Biochemist: The target is a nitroreductase from Actinomycetes, and the site spans helices, strands and loops. The binder is a nanobody, numbered sequentially rather than by an antibody scheme.

Target: MDWSRENAEQYMSSGGTEGTEMKGKPVVLLTTVGAKTGKLRKTPLMRVEHNGQYAIVASLGGAPKHPVWYHNVVKNPRVELQDGTVTGDYDAREVFGDEKAQWWERAVAAWPDYADYQQKTDREIPVFVLTPVG

Starting nanobody: QVQLVESGGGSVQAGGSLRLSCAASGYTFGIIAMAWFRQAPGKGDERVAVIFKEPGFTNYADSVKGRFTISQDNAKNTVYLQMNSLKPEDTALYYCASAEDDDDDDYKHNWGQGTQVTVSS

A model of the two together, with the target as the first chain:
Amino acid sequence: MDWSRENAEQYMSSGGTEGTEMKGKPVVLLTTVGAKTGKLRKTPLMRVEHNGQYAIVASLGGAPKHPVWYHNVVKNPRVELQDGTVTGDYDAREVFGDEKAQWWERAVAAWPDYADYQQKTDREIPVFVLTPVG
Amino acid sequence: QVQLVESGGGSVQAGGSLRLSCAASGYTFGIIAMAWFRQAPGKGDERVAVIFKEPGFTNYADSVKGRFTISQDNAKNTVYLQMNSLKPEDTALYYCASAEDDDDDDYKHNWGQGTQVTVSS
């Protein structure tokens, strides 16, 4: 029984209004296509939004390996994101250099712990920018 | 490999409180979420509370909303369940579970052995 997937589905059915905050910060729900099985994988992430685009940060709390959803997005960059009651499709693009630095600053502003997570690991934490489809 | 050890169970009178702990050990970096389940006599398993390690998103069964609080201390790799206003219906074996991020696109789960909570009227 995949209780973690079932819990993410429960978030979606509530329209993202229950249990969506941590330390007063909003959460979004990312849906990716599994790179190996093609099954949908739902991952709650910290909301990082700017002018209709979102950043998703592959921090996994500073773990030494990328989260599995990173690999899913690399293989299948068309993702779904639920922000509250609004769900849409997005194209994900990994960012680097100055663009990454700007989005990283927005991510740290939304969730200061991201800076601590980067200190815990030797891997450079990836950031993707999600742009609405259509 | 992740090992989960629960503690804090016991007997209390209705209206009382207990705090359960679930300590994770081994390779804990892969843990993305932890949960508390319970199994009452003659009943199936109930998912009581869930917490995602990042961003700390929580969810609760309707039967415990407002009375139970799940929390985490990531420095100790420990998750807690604060249980207030306990009722005889809360009597159960409480056990924790972890969801691990691994190199498959599904999750791997580990389960603790559980700790007994008995609420007397």

How should I read each step?

Structural biologist: All structures and outcomes are computed, and none is confirmed by experiment. Each step mutates the baseline, the best nanobody so far, and is compared with it.

Biochemist: What does Phe52 to Trp do in CDR2?

Structural biologist: It is predicted to improve binding and joins the baseline. Phenylalanine rests on target Pro44. The larger indole keeps that contact, reaches target Ser4 and Ala8, and hydrogen-bonds to Asn7, so both size and polarity probably help.

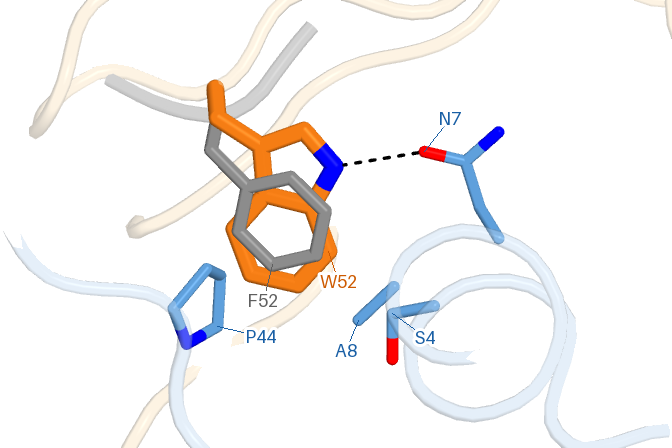
Phe52 to Trp, with the old side chain gray, the new one orange, and target Ser4, Asn7, Ala8 and Pro44 blue. The close-ups each come from a single predicted structure, whose polar contacts are dashed; the text goes by what most predictions agree on, which may be fewer bonds.

Biochemist: And Ala97 to Leu, in CDR3?

Structural biologist: Predicted binding hardly changes, so alanine stays. The nanobody shifts, and the side chain trades target Trp3 for Ala8 and Met12, apparently an even exchange of hydrophobic contacts.

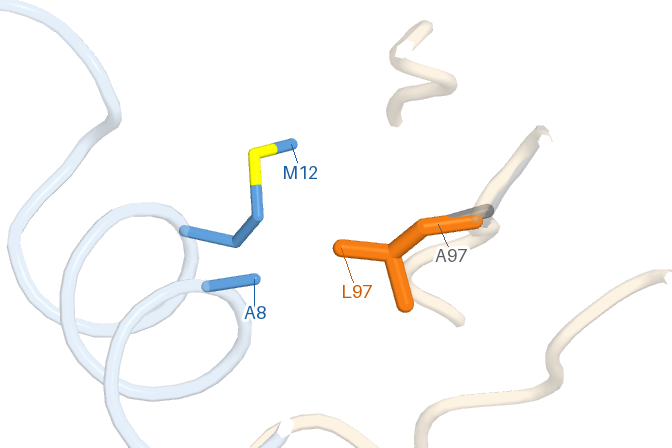
Ala97 to Leu near target Ala8 and Met12, with the old binder overlaid on the new pose.

Biochemist: What about Val50 to Ser in CDR2?

Structural biologist: The prediction is level, and valine remains. A hydrogen bond to target Tyr11 may compensate for lost packing against Trp3 and Asn7.

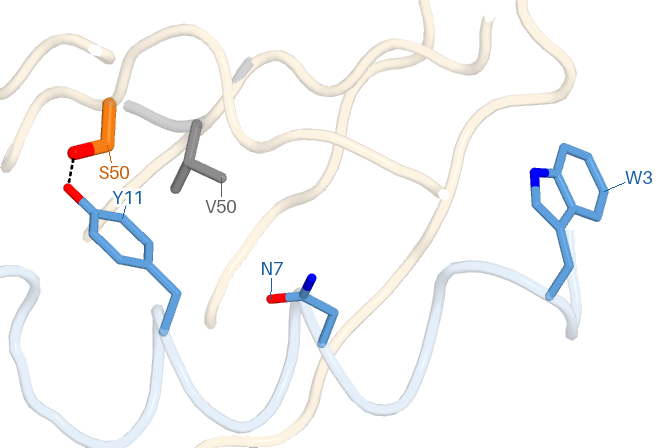
Val50 to Ser with target Trp3, Asn7 and Tyr11.

Biochemist: How does Asp101 to Tyr fare in CDR3?

Structural biologist: It is predicted to impair binding severely and is dropped. Aspartate forms a salt bridge with target Arg41, touches Leu60 and Val68, and hydrogen-bonds to the Val68 backbone. Tyrosine still touches Val68 and bonds to target Thr43, but a neutral ring seems a poor substitute for that charged anchor.

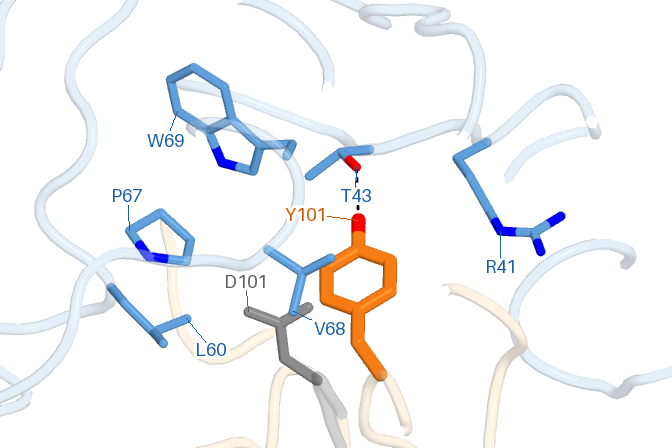
Asp101 to Tyr with target Arg41, Thr43, Leu60 and Val68.

Biochemist: And Pro55 to Ile, in CDR2?

Structural biologist: Binding is predicted to improve, so isoleucine is kept. Both residues lie against target Val27, Pro44 and Met46, while proline also touches Leu45. Binder Glu54 rearranges, gaining a backbone hydrogen bond to target Trp111 but losing bonds to Gly61 and Tyr114. The benefit may come from how the loop settles.

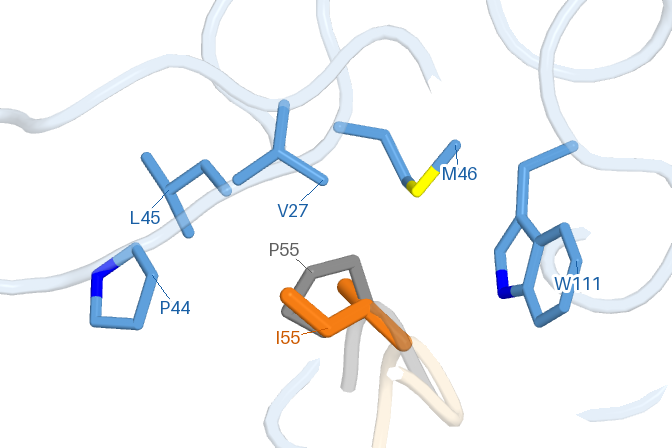
Pro55 to Ile with target Val27, Pro44, Leu45, Met46 and Trp111.

Biochemist: What follows from Met34 to Phe in CDR1?

Structural biologist: Predicted binding is about the same, and methionine stays. Either side chain only grazes target Trp3.

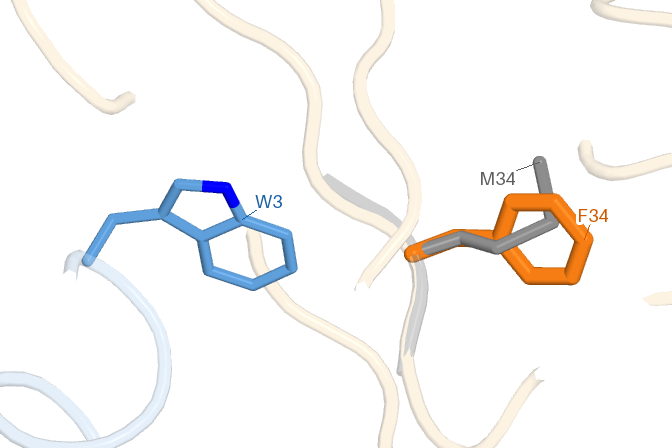
Met34 to Phe near target Trp3.

Biochemist: Suppose Phe57 to Met in CDR2 comes with Asp101 to Glu.

Structural biologist: The pair makes little predicted difference and is not adopted. Position 57 exchanges target Tyr11 and Met22 for Val27 and Pro44. Glutamate preserves the salt bridge to target Arg41 and the bond to Val68, which fits a need for negative charge, though neither mutation is isolated.

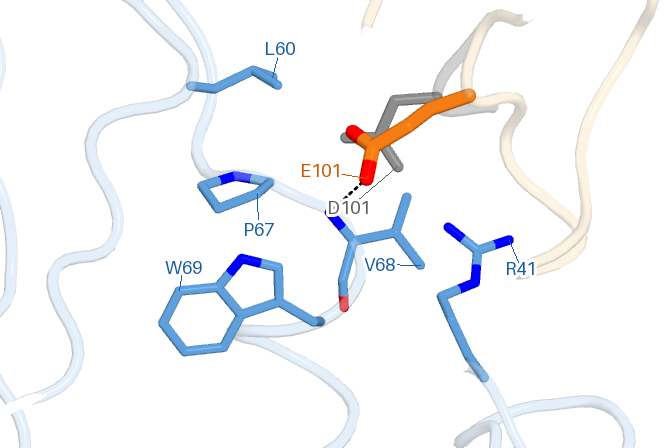
Asp101 to Glu with target Arg41, Leu60, Pro67 and Val68.

Biochemist: What about Asp105 to Tyr in CDR3?

Structural biologist: Modelled binding holds steady, so the baseline stands. Aspartate hydrogen-bonds to target Thr37 and touches Lys39. Tyrosine gives up that bond and lies along target Arg5, Lys39 and Leu40, perhaps making up the loss.

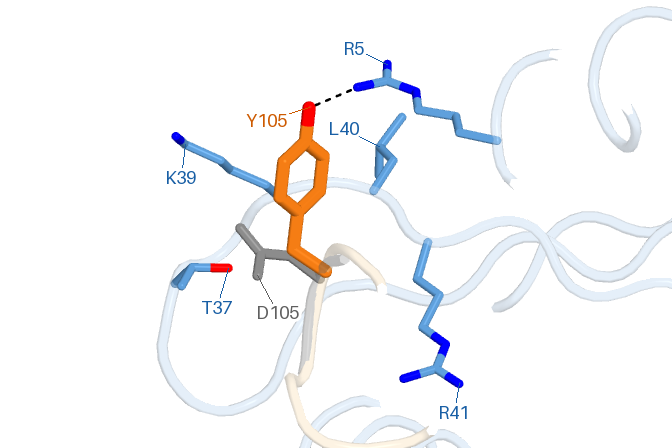
Asp105 to Tyr with target Arg5, Thr37, Lys39 and Leu40.

Biochemist: And Glu54 to Val in CDR2, with Asp103 to Ile in CDR3?

Structural biologist: Together they are predicted to impair binding greatly, and both are discarded. Glu54 hydrogen-bonds to target Ser59 and the Leu60 backbone, and through its own backbone to Trp111 and Tyr117. Valine retains only packing against Tyr117. Position 103 also loses its backbone bond to target Arg41, so either mutation could be responsible.

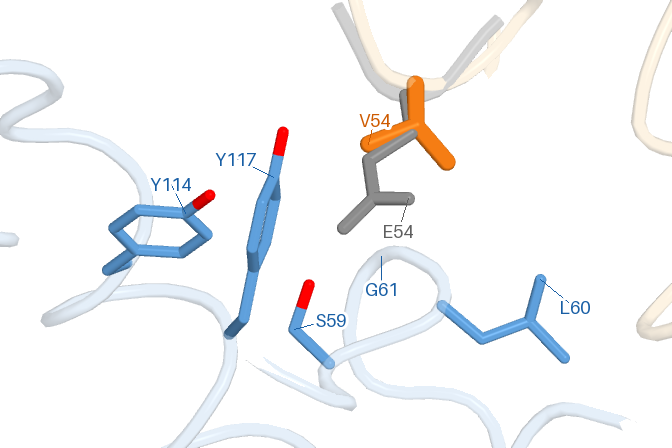
Glu54 to Val with target Ser59, Leu60, Gly61 and Tyr117.

Biochemist: How about Phe57 to Leu with Thr58 to His, both in CDR2?

Structural biologist: This pair is predicted to improve binding and is carried forward. Leucine keeps target Tyr11 and Met22 and adds Val27, while binder Ile55 reaches target Leu45. Position 58 only skims the target before and after. Better hydrophobic packing is plausible, but the credit belongs to the pair.

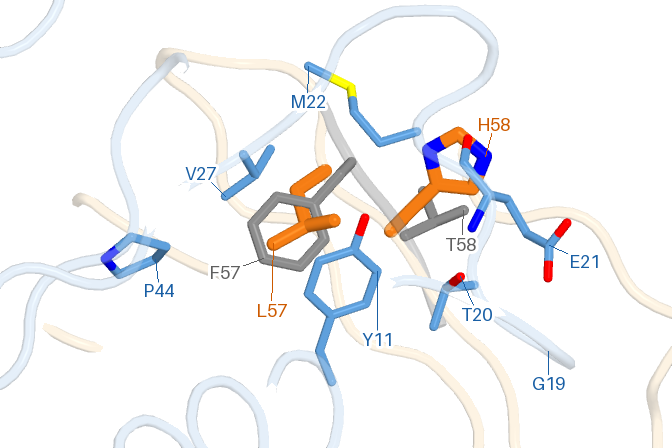
Phe57 to Leu and Thr58 to His with target Tyr11, Thr20, Glu21, Met22 and Val27.

Biochemist: What does Ala97 to Trp do in CDR3?

Structural biologist: It is predicted to improve binding greatly and enters the baseline. The pose shifts, and position 97 leaves target Trp3 for Ala8, Tyr11 and Met12. In CDR1, binder Ile32 now meets target Met12 and Leu60, and binder Phe29 moves to target Lys65. Leucine reaches Ala8 and Met12 without benefit, so the broad indole may cover this helix face better, although the baselines differ.

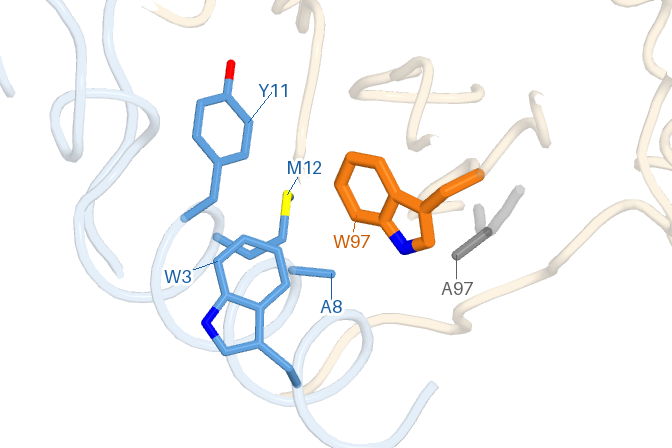
Ala97 to Trp with target Trp3, Ala8, Tyr11 and Met12.

Biochemist: And Ile32 to Ala, in CDR1?

Structural biologist: That is predicted to impair binding sharply, so isoleucine stays. It spans target Met12 and Leu60, whereas alanine makes no lasting contact. A methyl group is probably too short to bridge those hydrophobic side chains.

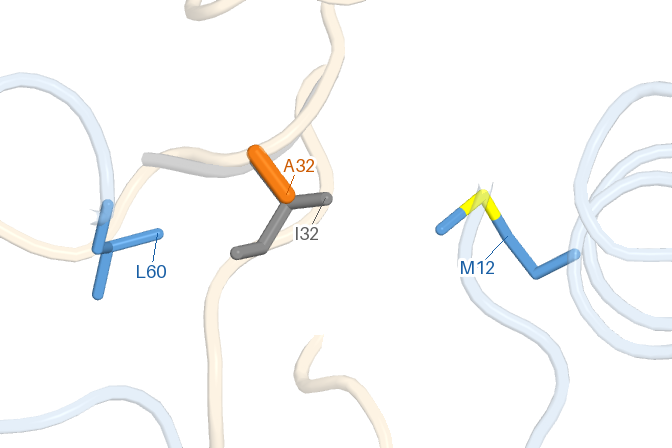
Ile32 to Ala with target Met12 and Leu60.

Biochemist: What happens with Ile51 to Arg in CDR2?

Structural biologist: Arginine is predicted to impair binding and is rejected. Isoleucine merely brushes target Tyr11, and arginine has no stable partner, so direct contacts explain little. The cost may be indirect, since binder Arg47 loses its packing against target Trp3 and Asn7.

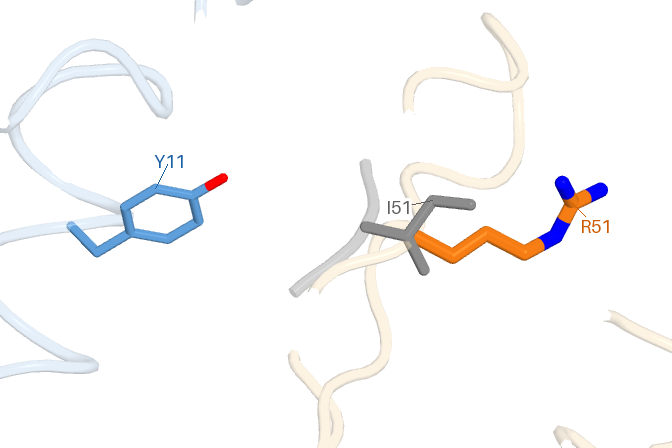
Ile51 to Arg near target Tyr11.

Biochemist: And Lys53 to Ile, in the same loop?

Structural biologist: It is also predicted to impair binding, and lysine remains. Both residues scarcely reach target Tyr117, leaving the cause unclear, though binder Ile32 loses contact with target Leu60.

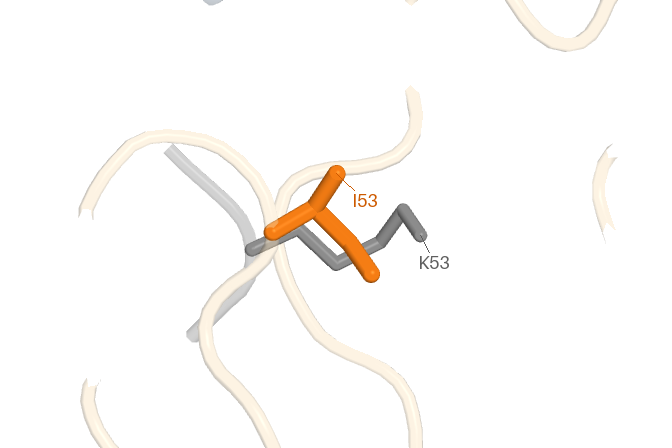
Lys53 to Ile, with no target residue close enough to draw.

Biochemist: What about Ile51 to Phe together with Leu57 to Met?

Structural biologist: The combination is predicted to impair binding, so neither is kept. Phe51 finds no consistent partner. Leu57 touches target Thr20, Met22, Lys25 and Pro44, of which methionine keeps only Pro44. That loss may matter, but it cannot be separated from the change at 51.

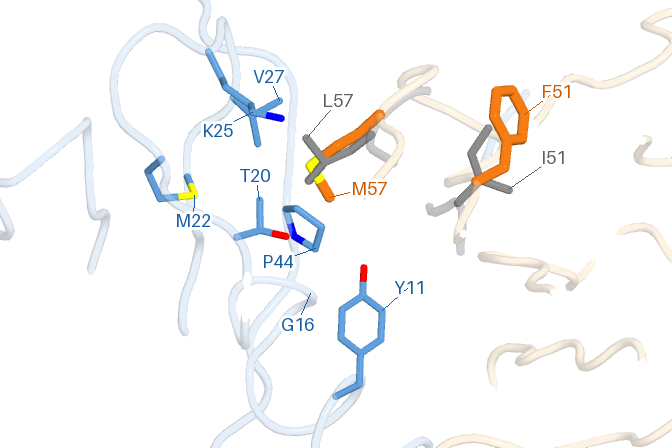
Leu57 to Met and Ile51 to Phe with target Tyr11, Thr20, Met22, Lys25 and Pro44.

Biochemist: How does Gly30 to Tyr fare in CDR1?

Structural biologist: Predicted binding is essentially unchanged, and glycine stays. It hardly meets the target, while tyrosine lies against target Leu60, Gly61 and Ala63. Added contact does not always bring a gain.

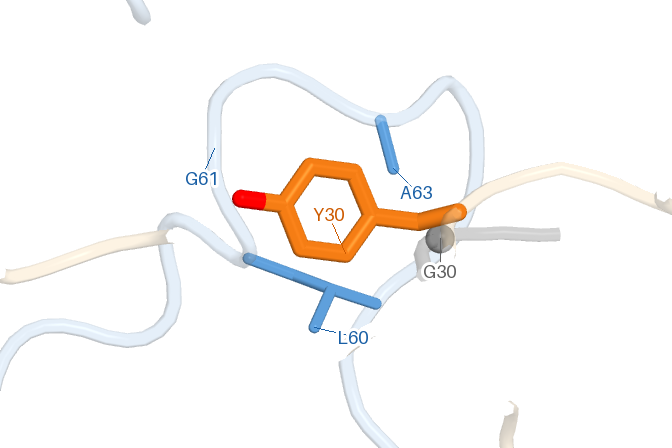
Gly30 to Tyr with target Leu60, Gly61 and Ala63.

Biochemist: And Asn59 to Leu, in CDR2?

Structural biologist: Leucine is predicted to impair binding heavily and is set aside. Asparagine hydrogen-bonds to target Thr20 and the Gly19 backbone. Leucine is similar in size but lacks the amide, and rests against target Glu21 instead. A new salt bridge from binder Arg47 to that glutamate apparently cannot compensate.

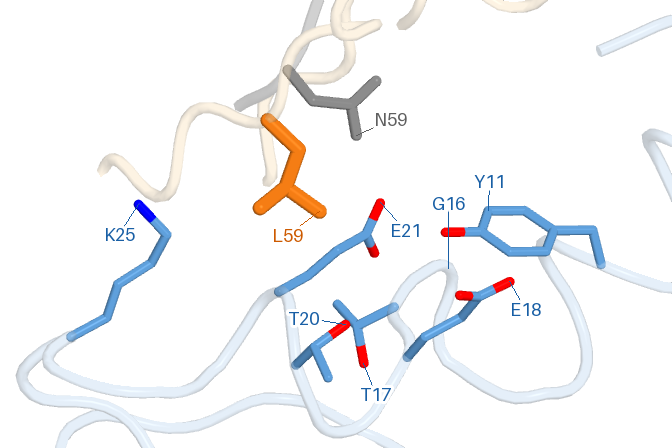
Asn59 to Leu with target Glu18, Thr20 and Glu21.

Biochemist: Which design comes out best overall?

Structural biologist: The one combining Phe52 to Trp, Pro55 to Ile, Phe57 to Leu, Thr58 to His and Ala97 to Trp. It is predicted to bind far better than the start, with a confidently modelled interface.

Its sequence: QVQLVESGGGSVQAGGSLRLSCAASGYTFGIIAMAWFRQAPGKGDERVAVIWKEIGLHNYADSVKGRFTISQDNAKNTVYLQMNSLKPEDTALYYCWSAEDDDDDDYKHNWGQGTQVTVSS

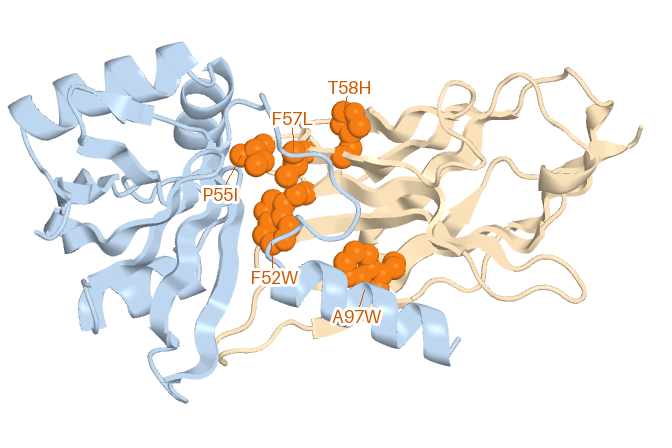
The final complex, with the target pale blue, the binder pale orange and the mutated side chains as orange spheres.

Biochemist: So what does this target want from a binder?

Structural biologist: The predictions favor large aromatics at binder positions 52 and 97, against the target helix bearing Tyr11 and Met12. They favor branched hydrophobic side chains nearby: Ile32 across target Met12 and Leu60, Ile55 on target Val27 and Pro44 through Met46, and Leu57 beside target Met22.

They also favor keeping the binder's polar anchors: an acid at 101 for target Arg41, Asn59 for target Gly19 and Thr20, and probably Glu54 for target Ser59 and Leu60. They argue against making those anchors hydrophobic, shrinking Ile32, or assuming that binder Ile51 and Lys53 are free to change because they make so little contact.